Scientist: How does a nanobody hold a surface that mixes greasy side chains with polar and acidic ones? The site is on methylated-DNA--protein-cysteine methyltransferase, a DNA repair protein, and spans helices and loops. Numbering runs sequentially along each chain, with no antibody scheme.

The target is: MSTLHYDTFPSPIGALTVAADTTGVRHILFAQNRHDAPGRALWQHGPDAPLVQAAREQLLDYLYGGRRSFDLPLAPAGTPFQLQVWQTLARIPFGETWSYAQLAQAVGRPAASRAVGAANGRNPLPIVLPCHRVIGASGALTGFGGGLPTKQALLQLEGWSPQASARRVAAVVGEDLFAR

The starting nanobody is: QVQLVESGGGSVQAGGSLRLSCAASGNTFGLLSMGWFRQGPGKEREGVASIGARSGRTYYTDSVKGRFTISQDNAKNTIYLQMNSLKPEDTAMYFCAGKFLVLDPRNPGEPYRYWGRGTQVTVSS

Modelled complex:
């Protein structure tokens, strides 16, 4: 809707691109991506746009080990189902992983692991919405929009190893307004 | 970047009914639930009712169970509070609030990040 501003910058995992408007961050892209970012040709270079600057700073802090969580307004576009899956990803803590079945359970669609996996792979905001923390039940990394080496690097930054992934328990989404 | 706008307040006799509405606009991606708080004269603000944005699961404070019903229209990002069998002790300023996803547990901020301006409900005996 509004014009997106972007910046492309070097990082420990290659060049990253962030795109945002005044509403929120809309895209995070790796140097190579499996899925297109719609309308990318229309984005304006704007490294000083406030949300572009904030996203760049936080992503670099995370990649250099200086932060484990993010404080950014996010405005991804997608179907209602995709948005539900992407929102649920935010509940997977740093250093933990869920299986695709656990993600489907947390979404409230336990029979829909394949559809959840497809939505996970279409995540427009990787890293911040942590699709890299979703792995196969056996610990297999299976797929990632930025490639499996990048997924492995992100998991290793977070202290994950193949042995550690077997110990995770699905998180519960807290929708009770009055609960802490 | 989220606005909450309440409507439907007013004056009513004890035993009467009112229906409050709250519409959310702006960036609602991280919205987990919406609900109602109230503050009566000389009292602390208290929770009344809430509804999960995706699940539709409802929660009520004990004093309104059986009398108040919260509902939602997902297409309009709007919640409603049907208030039946109103009592003078229900007199309060009613505020709509939204609970949002927190991405930074070290600095979580206020869990009810956005609030409406409130709508007055007055129940006379």
């Amino acid at each position: 809707m509004s014009t997106l501003h972007y910046d492309t910058f070097p990082s420990p995992i290659g060049a990253l691109t962030v795109a945002a408007d005044t509403t929120g961050v809309r895209h995070i892209l790796f140097a190579q991506n499996r899925h297109d970012a719609p309308g990318r040709a229309l984005w304006q270079h704007g490294p000083d746009a406030p949300l572009v600057q904030a996203a760049r700073e936080q992503l670099l802090d995370y990649l250099y080990g200086g932060r484990r969580s993010f404080d950014l307004p996010l405005a991804p576009a997608g179907t209602p189902f995709q948005l539900q899956v992407w929102q649920t990803l935010a509940r997977i803590p740093f250093g933990e992983t869920w299986s695709y079945a656990q993600l489907a359970q947390a979404v409230g669609r336990p029979a829909a692991s394949r559809a959840v996996g497809a939505a996970n792979g279409r995540n427009p905001l990787p890293i911040v919405l942590p699709c890299h923390r979703v792995i196969g039940a056996s610990g297999a990394l299976t797929g990632f929009g930025g490639g499996l080496p990048t997924k492995q690097a992100l998991l290793q930054l977070e202290g994950w190893s193949p042995q550690a992934s077997a110990r995770r328990v699905a998180a519960v989404v807290g929708e009770d307004l009055f609960a802490r | 970047q989220v606005q909450l706008v309440e409507s439907g307040g007013g004056s009513v006799q004890a035993g009467g009914s009112l229906r409050l509405s709250c519409a959310a606009s702006g960036n609602t991606f991280g919205l987990l639930s919406m609900g109602w708080f109230r503050q009566g004269p000389g009292k602390e603000r208290e929770g009344v009712a809430s509804i999960g944005a995706r699940s539709g699961r409802t929660y009520y404070t004990d004093s309104v169970k059986g009398r108040f019903t919260i509902s939602q229209d997902n297409a309009k990002n709007t919640i409603y509070l049907q208030m039946n069998s109103l009592k003078p002790e229900d007199t309060a300023m009613y505020f709509c609030a939204g609970k949002f996803l927190v991405l930074d547990p070290r600095n979580p901020g206020e869990p009810y990040r956005y609030w409406g301006r409130g709508t007055q409900v007055t129940v006379s005996s």

Colleague: It has to cover nonpolar patches while finding partners for the polar groups it takes away from water. All the structures and outcomes here are computed predictions of the interface, not measurements.

Scientist: Does L to F at position 32 make this binder stickier to the target?

Colleague: No, it is predicted to be less sticky. L32, in CDR1, only grazes the target's Q87, G174 and E175, and with phenylalanine no reliable binding pose emerges. A rigid ring may be too bulky for this polar spot. The starting design remains the parent sequence.

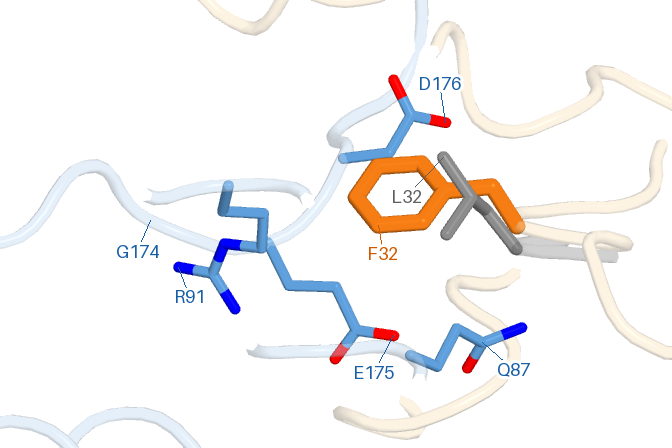
L to F at position 32 near the target's Q87, G174 and E175, with the old side chain gray, the new one orange and target residues blue. In every panel, a dashed line is a polar contact in that particular model; the description keeps to bonds found in a majority of the models.

Scientist: Should F to M at position 29 be avoided?

Colleague: Yes, predicted binding drops sharply. F29 in CDR1 rests against the target's L74, P76, L83, W86, Q87 and L129, and its backbone hydrogen-bonds to Q87. The methionine variant has no dependable pose. A flexible chain, though hydrophobic, probably cannot fill this patch as a flat ring does.

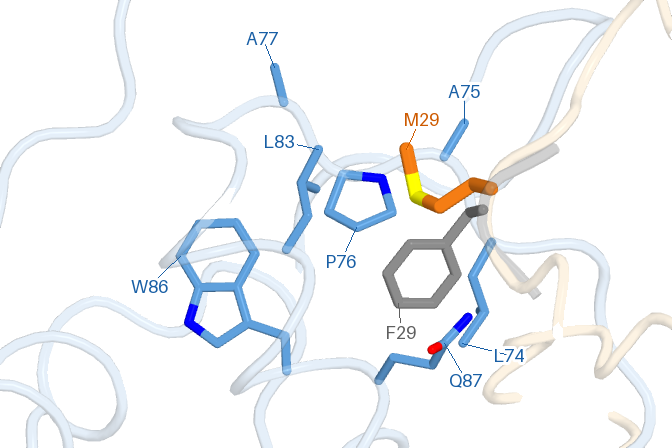
F to M at position 29, overlaid on the parent's pose, near the target's L74, P76, L83 and W86.

Scientist: Tell me whether L to T at position 103 improves affinity.

Colleague: No, predicted affinity drops. L103 in CDR3 lies against the target's F70 and L74, and the threonine variant cannot be placed with confidence. Shorter and partly polar, threonine probably covers those greasy side chains poorly.

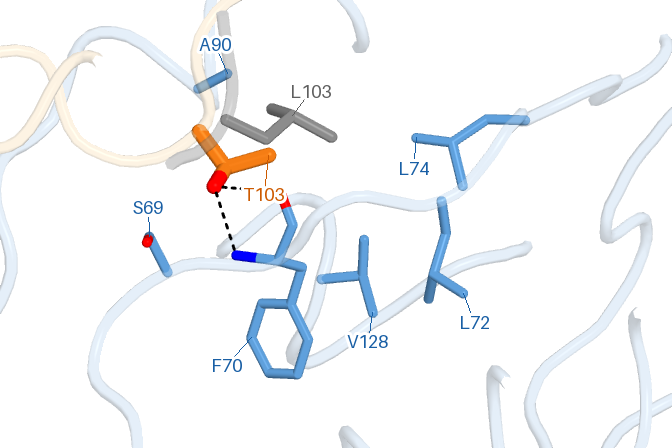
L to T at position 103, near the target's F70, L74 and A90.

Scientist: If we make L to I at position 32, do we lose affinity?

Colleague: No, we are predicted to gain it. Isoleucine packs against the target's E175, which leucine only brushes, perhaps because branching nearer the backbone suits the space. Elsewhere, the binder's N27 picks up the target's P73, G30 a backbone hydrogen bond to Q87, and P111 a contact with V173, while contacts with the target's T23, L83 and L177 are lost. This variant becomes the parent sequence.

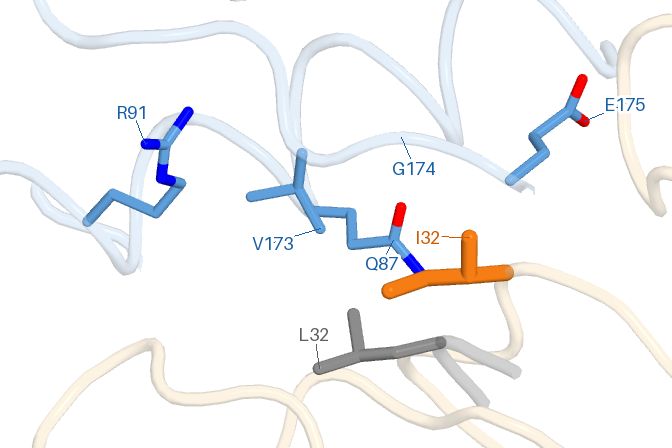
L to I at position 32, near the target's Q87, V173 and E175.

Scientist: How would I to N at position 32, with G to Y at position 109, change the interaction?

Colleague: It would weaken it greatly, by prediction. I32 packs on the target's E175, while G109 in CDR3 skims the target's R91. With both replaced, the pose is uncertain. Asparagine may give up useful packing, or tyrosine may crowd the interface, but this variant cannot separate the two.

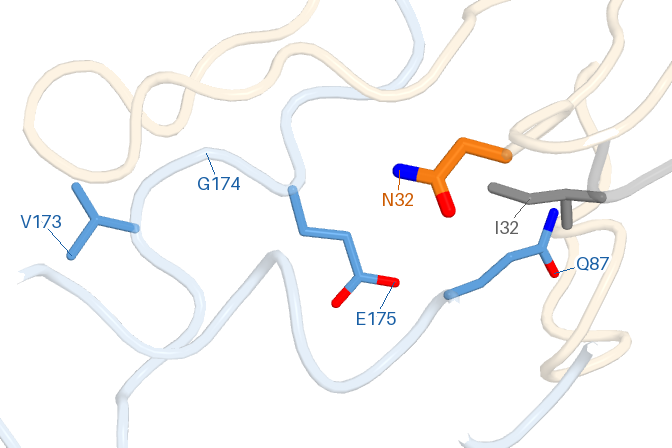
I to N at position 32, near the target's Q87, G174 and E175.

Scientist: Do G to R at position 98 and L to A at position 103 make the binder stickier?

Colleague: No, far less sticky in the prediction, with no convincing pose. In this parent sequence, G98 in CDR3 lightly touches the target's L177, and L103 packs on the target's A90. Arginine adds bulk and charge near a leucine, and alanine removes hydrophobic surface. Either could be responsible.

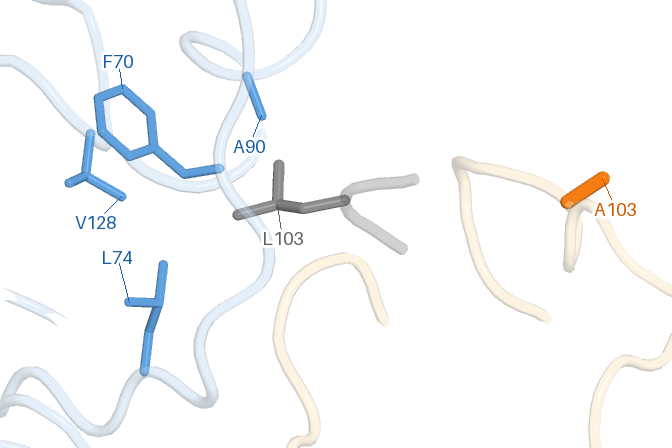
L to A at position 103, overlaid on the parent's pose, near the target's F70, L74 and A90.

Scientist: Should F to S at position 29 be avoided?

Colleague: Yes, modelled binding falls steeply. The ring covers the target's L74, P76, W86, Q87 and L129, and with serine the binder finds no clear placement. Taken with the methionine result, this suggests the patch needs both size and aromatic shape.

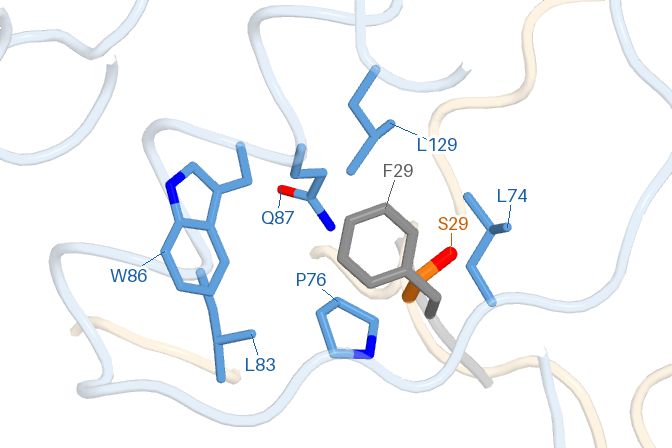
F to S at position 29, overlaid on the parent's pose, near the target's L74, P76, W86 and L129.

Scientist: Does A to M at position 53 improve affinity?

Colleague: No, computed affinity drops. Either residue at this CDR2 position merely brushes the target's E175, but the pose shifts. The binder regains packing on the target's L83 and L177, while losing it on P73 and R91, along with the backbone hydrogen bond from its own L31 to the target's Q87. The extra bulk seems to displace the binder without adding a grip of its own.

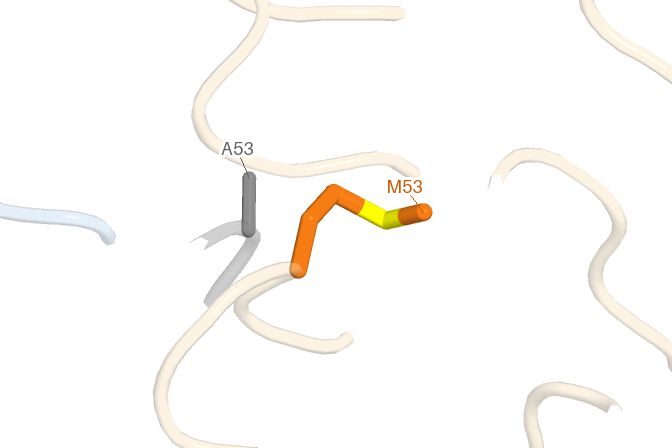
A to M at position 53, with no target residue close enough to be drawn.

Scientist: If we make R to N at position 54, do we lose affinity?

Colleague: Yes, predicted affinity falls. R54 in CDR2 packs on the target's P80, L83 and Q84, whereas asparagine only grazes P80 and Q84. The binder's N27 trades the target's P73 for T23 and F29 regains L83, but L31 loses its hydrogen bond to the target's Q87. In this parent sequence, the shorter side chain apparently sits too far from the helix.

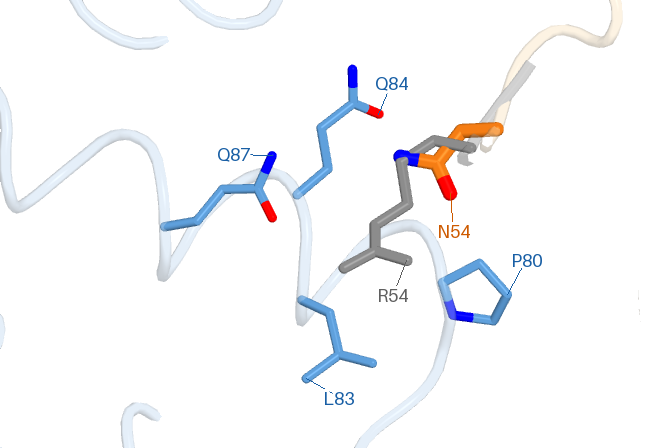
R to N at position 54, near the target's P80, L83, Q84 and Q87.

Scientist: How would S to R at position 55 change the interaction?

Colleague: It is expected to weaken it severely. S55 in CDR2 hydrogen-bonds to the target's E175, and the arginine variant has no trustworthy pose. Opposite charges look attractive, but arginine may be too long where a small hydroxyl already reaches, and the target's R109 is nearby.

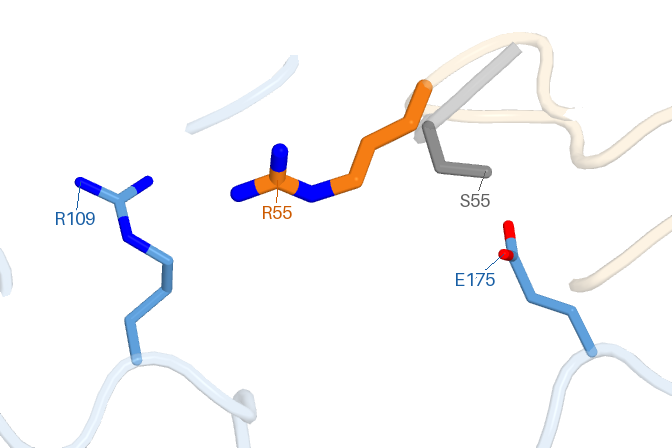
S to R at position 55, overlaid on the parent's pose, near the target's R109 and E175.

Scientist: Do G to A at position 30 and R to K at position 57 make the binder stickier?

Colleague: No, the prediction is much less sticky. The backbone of G30 in CDR1 hydrogen-bonds to the target's Q87, while R57 in CDR2 has no lasting contact. Together the mutations leave the pose unresolved. The contacts don't explain so large a loss, and neither mutation can be singled out.

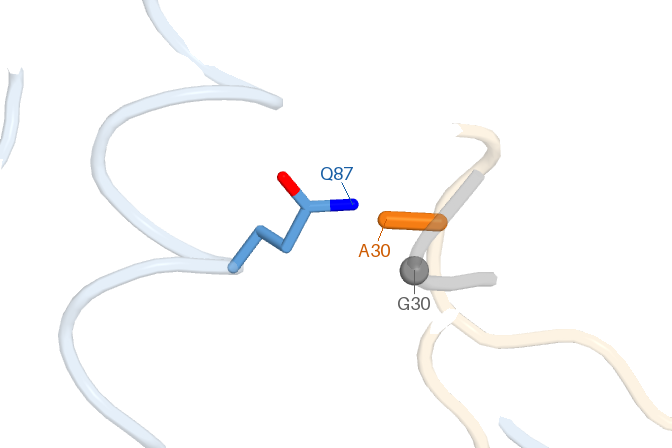
G to A at position 30, overlaid on the parent's pose, near the target's Q87.

Scientist: Should N to S at position 27 be avoided?

Colleague: Not necessarily; it's predicted to be neutral. Serine at this CDR1 position keeps asparagine's hydrogen bond to the backbone of the target's L74, though not its packing on P73. The binder's F29 regains the target's L83, and G30 loses its bond to Q87. Either small polar residue seems adequate, and the parent sequence keeps asparagine.

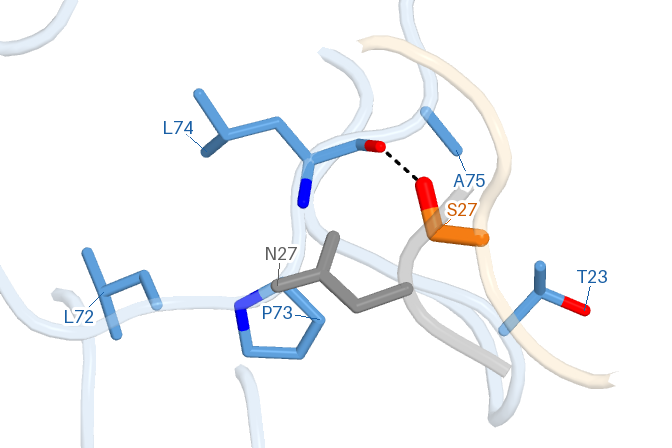
N to S at position 27, near the target's T23, P73 and L74.

Scientist: Tell me whether G to V at position 52, with K to G at position 99, improves affinity.

Colleague: No, modelled affinity drops a long way, and no firm pose remains. K99 in CDR3 hydrogen-bonds to the backbone of the target's G174 and D176, which a glycine cannot do without a side chain. G52 in CDR2 just touches the target's E175, where valine may not fit. Both could contribute.

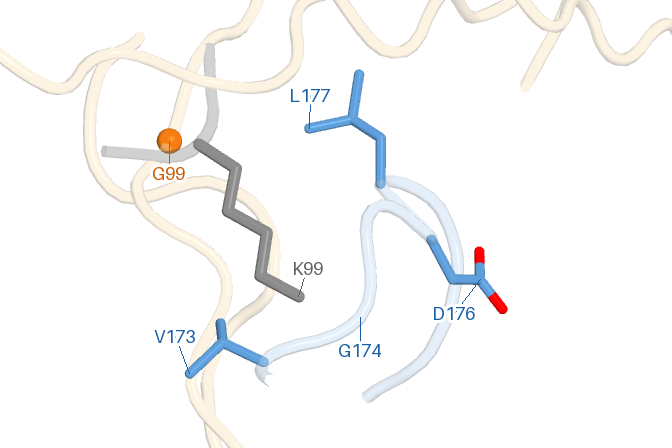
K to G at position 99, overlaid on the parent's pose, near the target's G174, D176 and L177.

Scientist: If we make G to S at position 30 and V to S at position 102, do we lose affinity?

Colleague: No, the prediction is a gain. S30 only brushes the target's Q87, where glycine makes a backbone hydrogen bond, and S102 in CDR3 grazes the target's A90, where valine has no steady contact. The binder's F29 now bonds to Q87 and packs on L83, and N27 bonds to the target's T23 backbone. Packing on the target's P73, R91 and V173 is lost. The benefit may come from the loops resettling, and both mutations enter the parent sequence with neither credited alone.

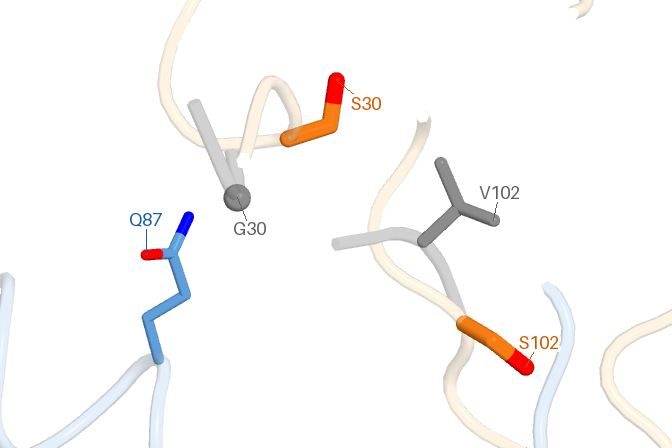
G to S at position 30 and V to S at position 102, with the target's Q87.

Scientist: How would P to R at position 105 change the interaction?

Colleague: It would weaken it, according to the prediction. P105 in CDR3 packs on the target's R91 and P93, while arginine lands near the target's R67, where like charges probably repel. The binder's N27 and P111 gain packing, but its R54 loses the target's Q84, and its L103 comes off F70 and L74.

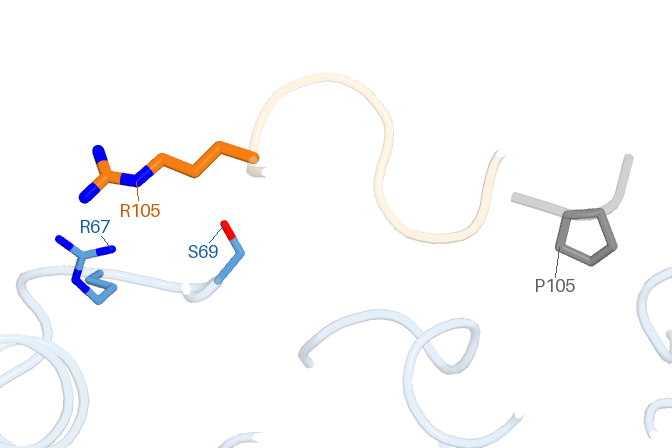
P to R at position 105, with the parent overlaid on the new pose, near the target's R67 and S69.

Scientist: Does R to N at position 54 make the current parent sequence stickier?

Colleague: Yes, it is predicted to be stickier. Here arginine packs on the target's Q84 and hydrogen-bonds to Q87. Asparagine does both and also packs on P80 and L83. The same mutation fares worse before the serines at positions 30 and 102 are present, so they may seat the binder where a short amide can reach the helix. N54 joins the parent sequence.

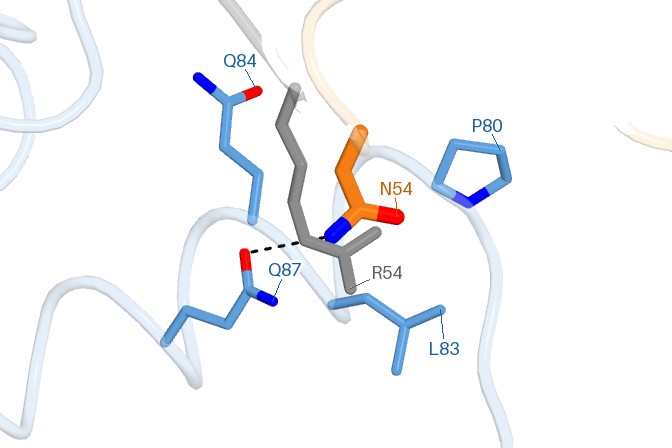
R to N at position 54, beside the target's P80, L83, Q84 and Q87.

Scientist: Should T to L at position 58 be avoided?

Colleague: Not necessarily; predicted binding is about the same. T58 in CDR2 has only a glancing contact with the target's L177, and leucine makes no consistent one. Added hydrophobicity seems to buy nothing where it meets no partner, so threonine stays.

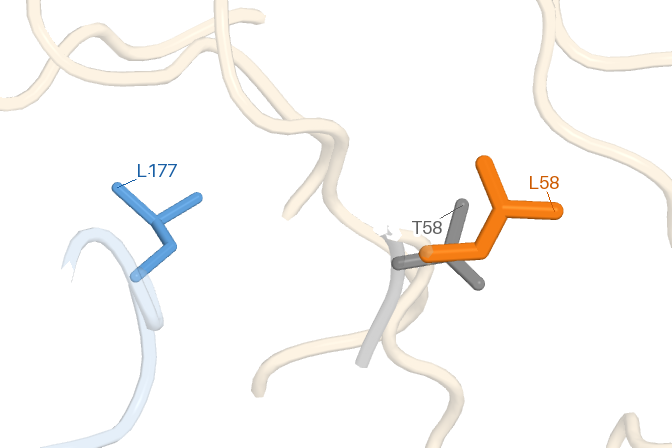
T to L at position 58, near the target's L177.

Scientist: Does L to M at position 103 improve affinity?

Colleague: No, predicted affinity drops sharply. The binder's leucine packs on the target's F70 and L74, but methionine keeps only L74. Since threonine also fares worse, this spot appears to need leucine's branched shape as well as its greasiness.

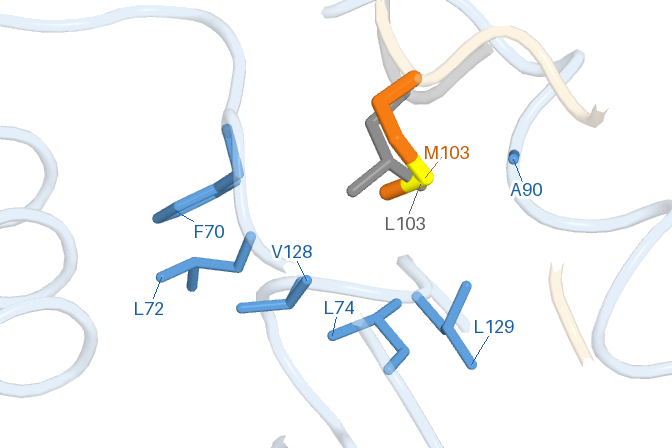
L to M at position 103, near the target's F70, L74 and V128.

Scientist: Which design is best overall?

Colleague: The one with G to S at position 30, L to I at position 32, R to N at position 54 and V to S at position 102. It is predicted to bind far better than the start, with a confidently modelled interface.

Its sequence is: QVQLVESGGGSVQAGGSLRLSCAASGNTFSLISMGWFRQGPGKEREGVASIGANSGRTYYTDSVKGRFTISQDNAKNTIYLQMNSLKPEDTAMYFCAGKFLSLDPRNPGEPYRYWGRGTQVTVSS

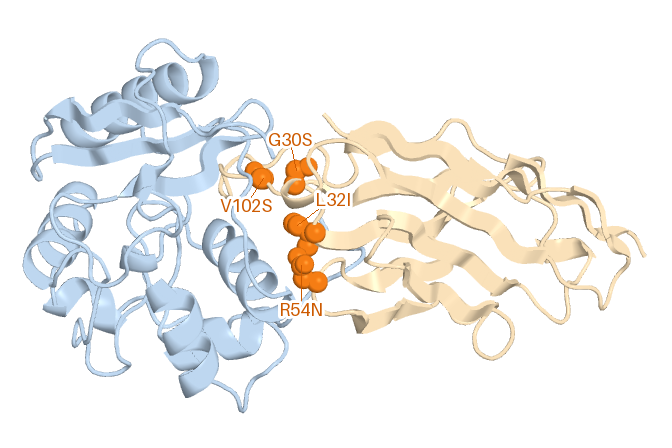
The whole final complex, with the target pale blue, the binder pale orange and side chains that differ from the start as orange spheres.

Scientist: What does this target want from a binder?

Colleague: The predictions favor well-fitted hydrophobic anchors: the binder's aromatic F29 on the target's L74, P76, L83 and L129, and its branched L103 on F70 and L74. The binder's P105 covers the target's R91 and P93, and its F37 and Y59 pack on the target's F178.

Around these, they favor polar groups of the right length. The binder's N27 and K99 bond to target backbone, S55 to the target's E175, and N54 to Q87, though asparagine helps only with serines at positions 30 and 102. The binder's R57 and R106 pair with the target's E175 and E96, respectively, and isoleucine is preferred at position 32.

The predictions argue against shrinking either anchor or swapping it for methionine, against bulky residues at binder positions 32, 53 and 55, and against placing positive charge near the target's R67.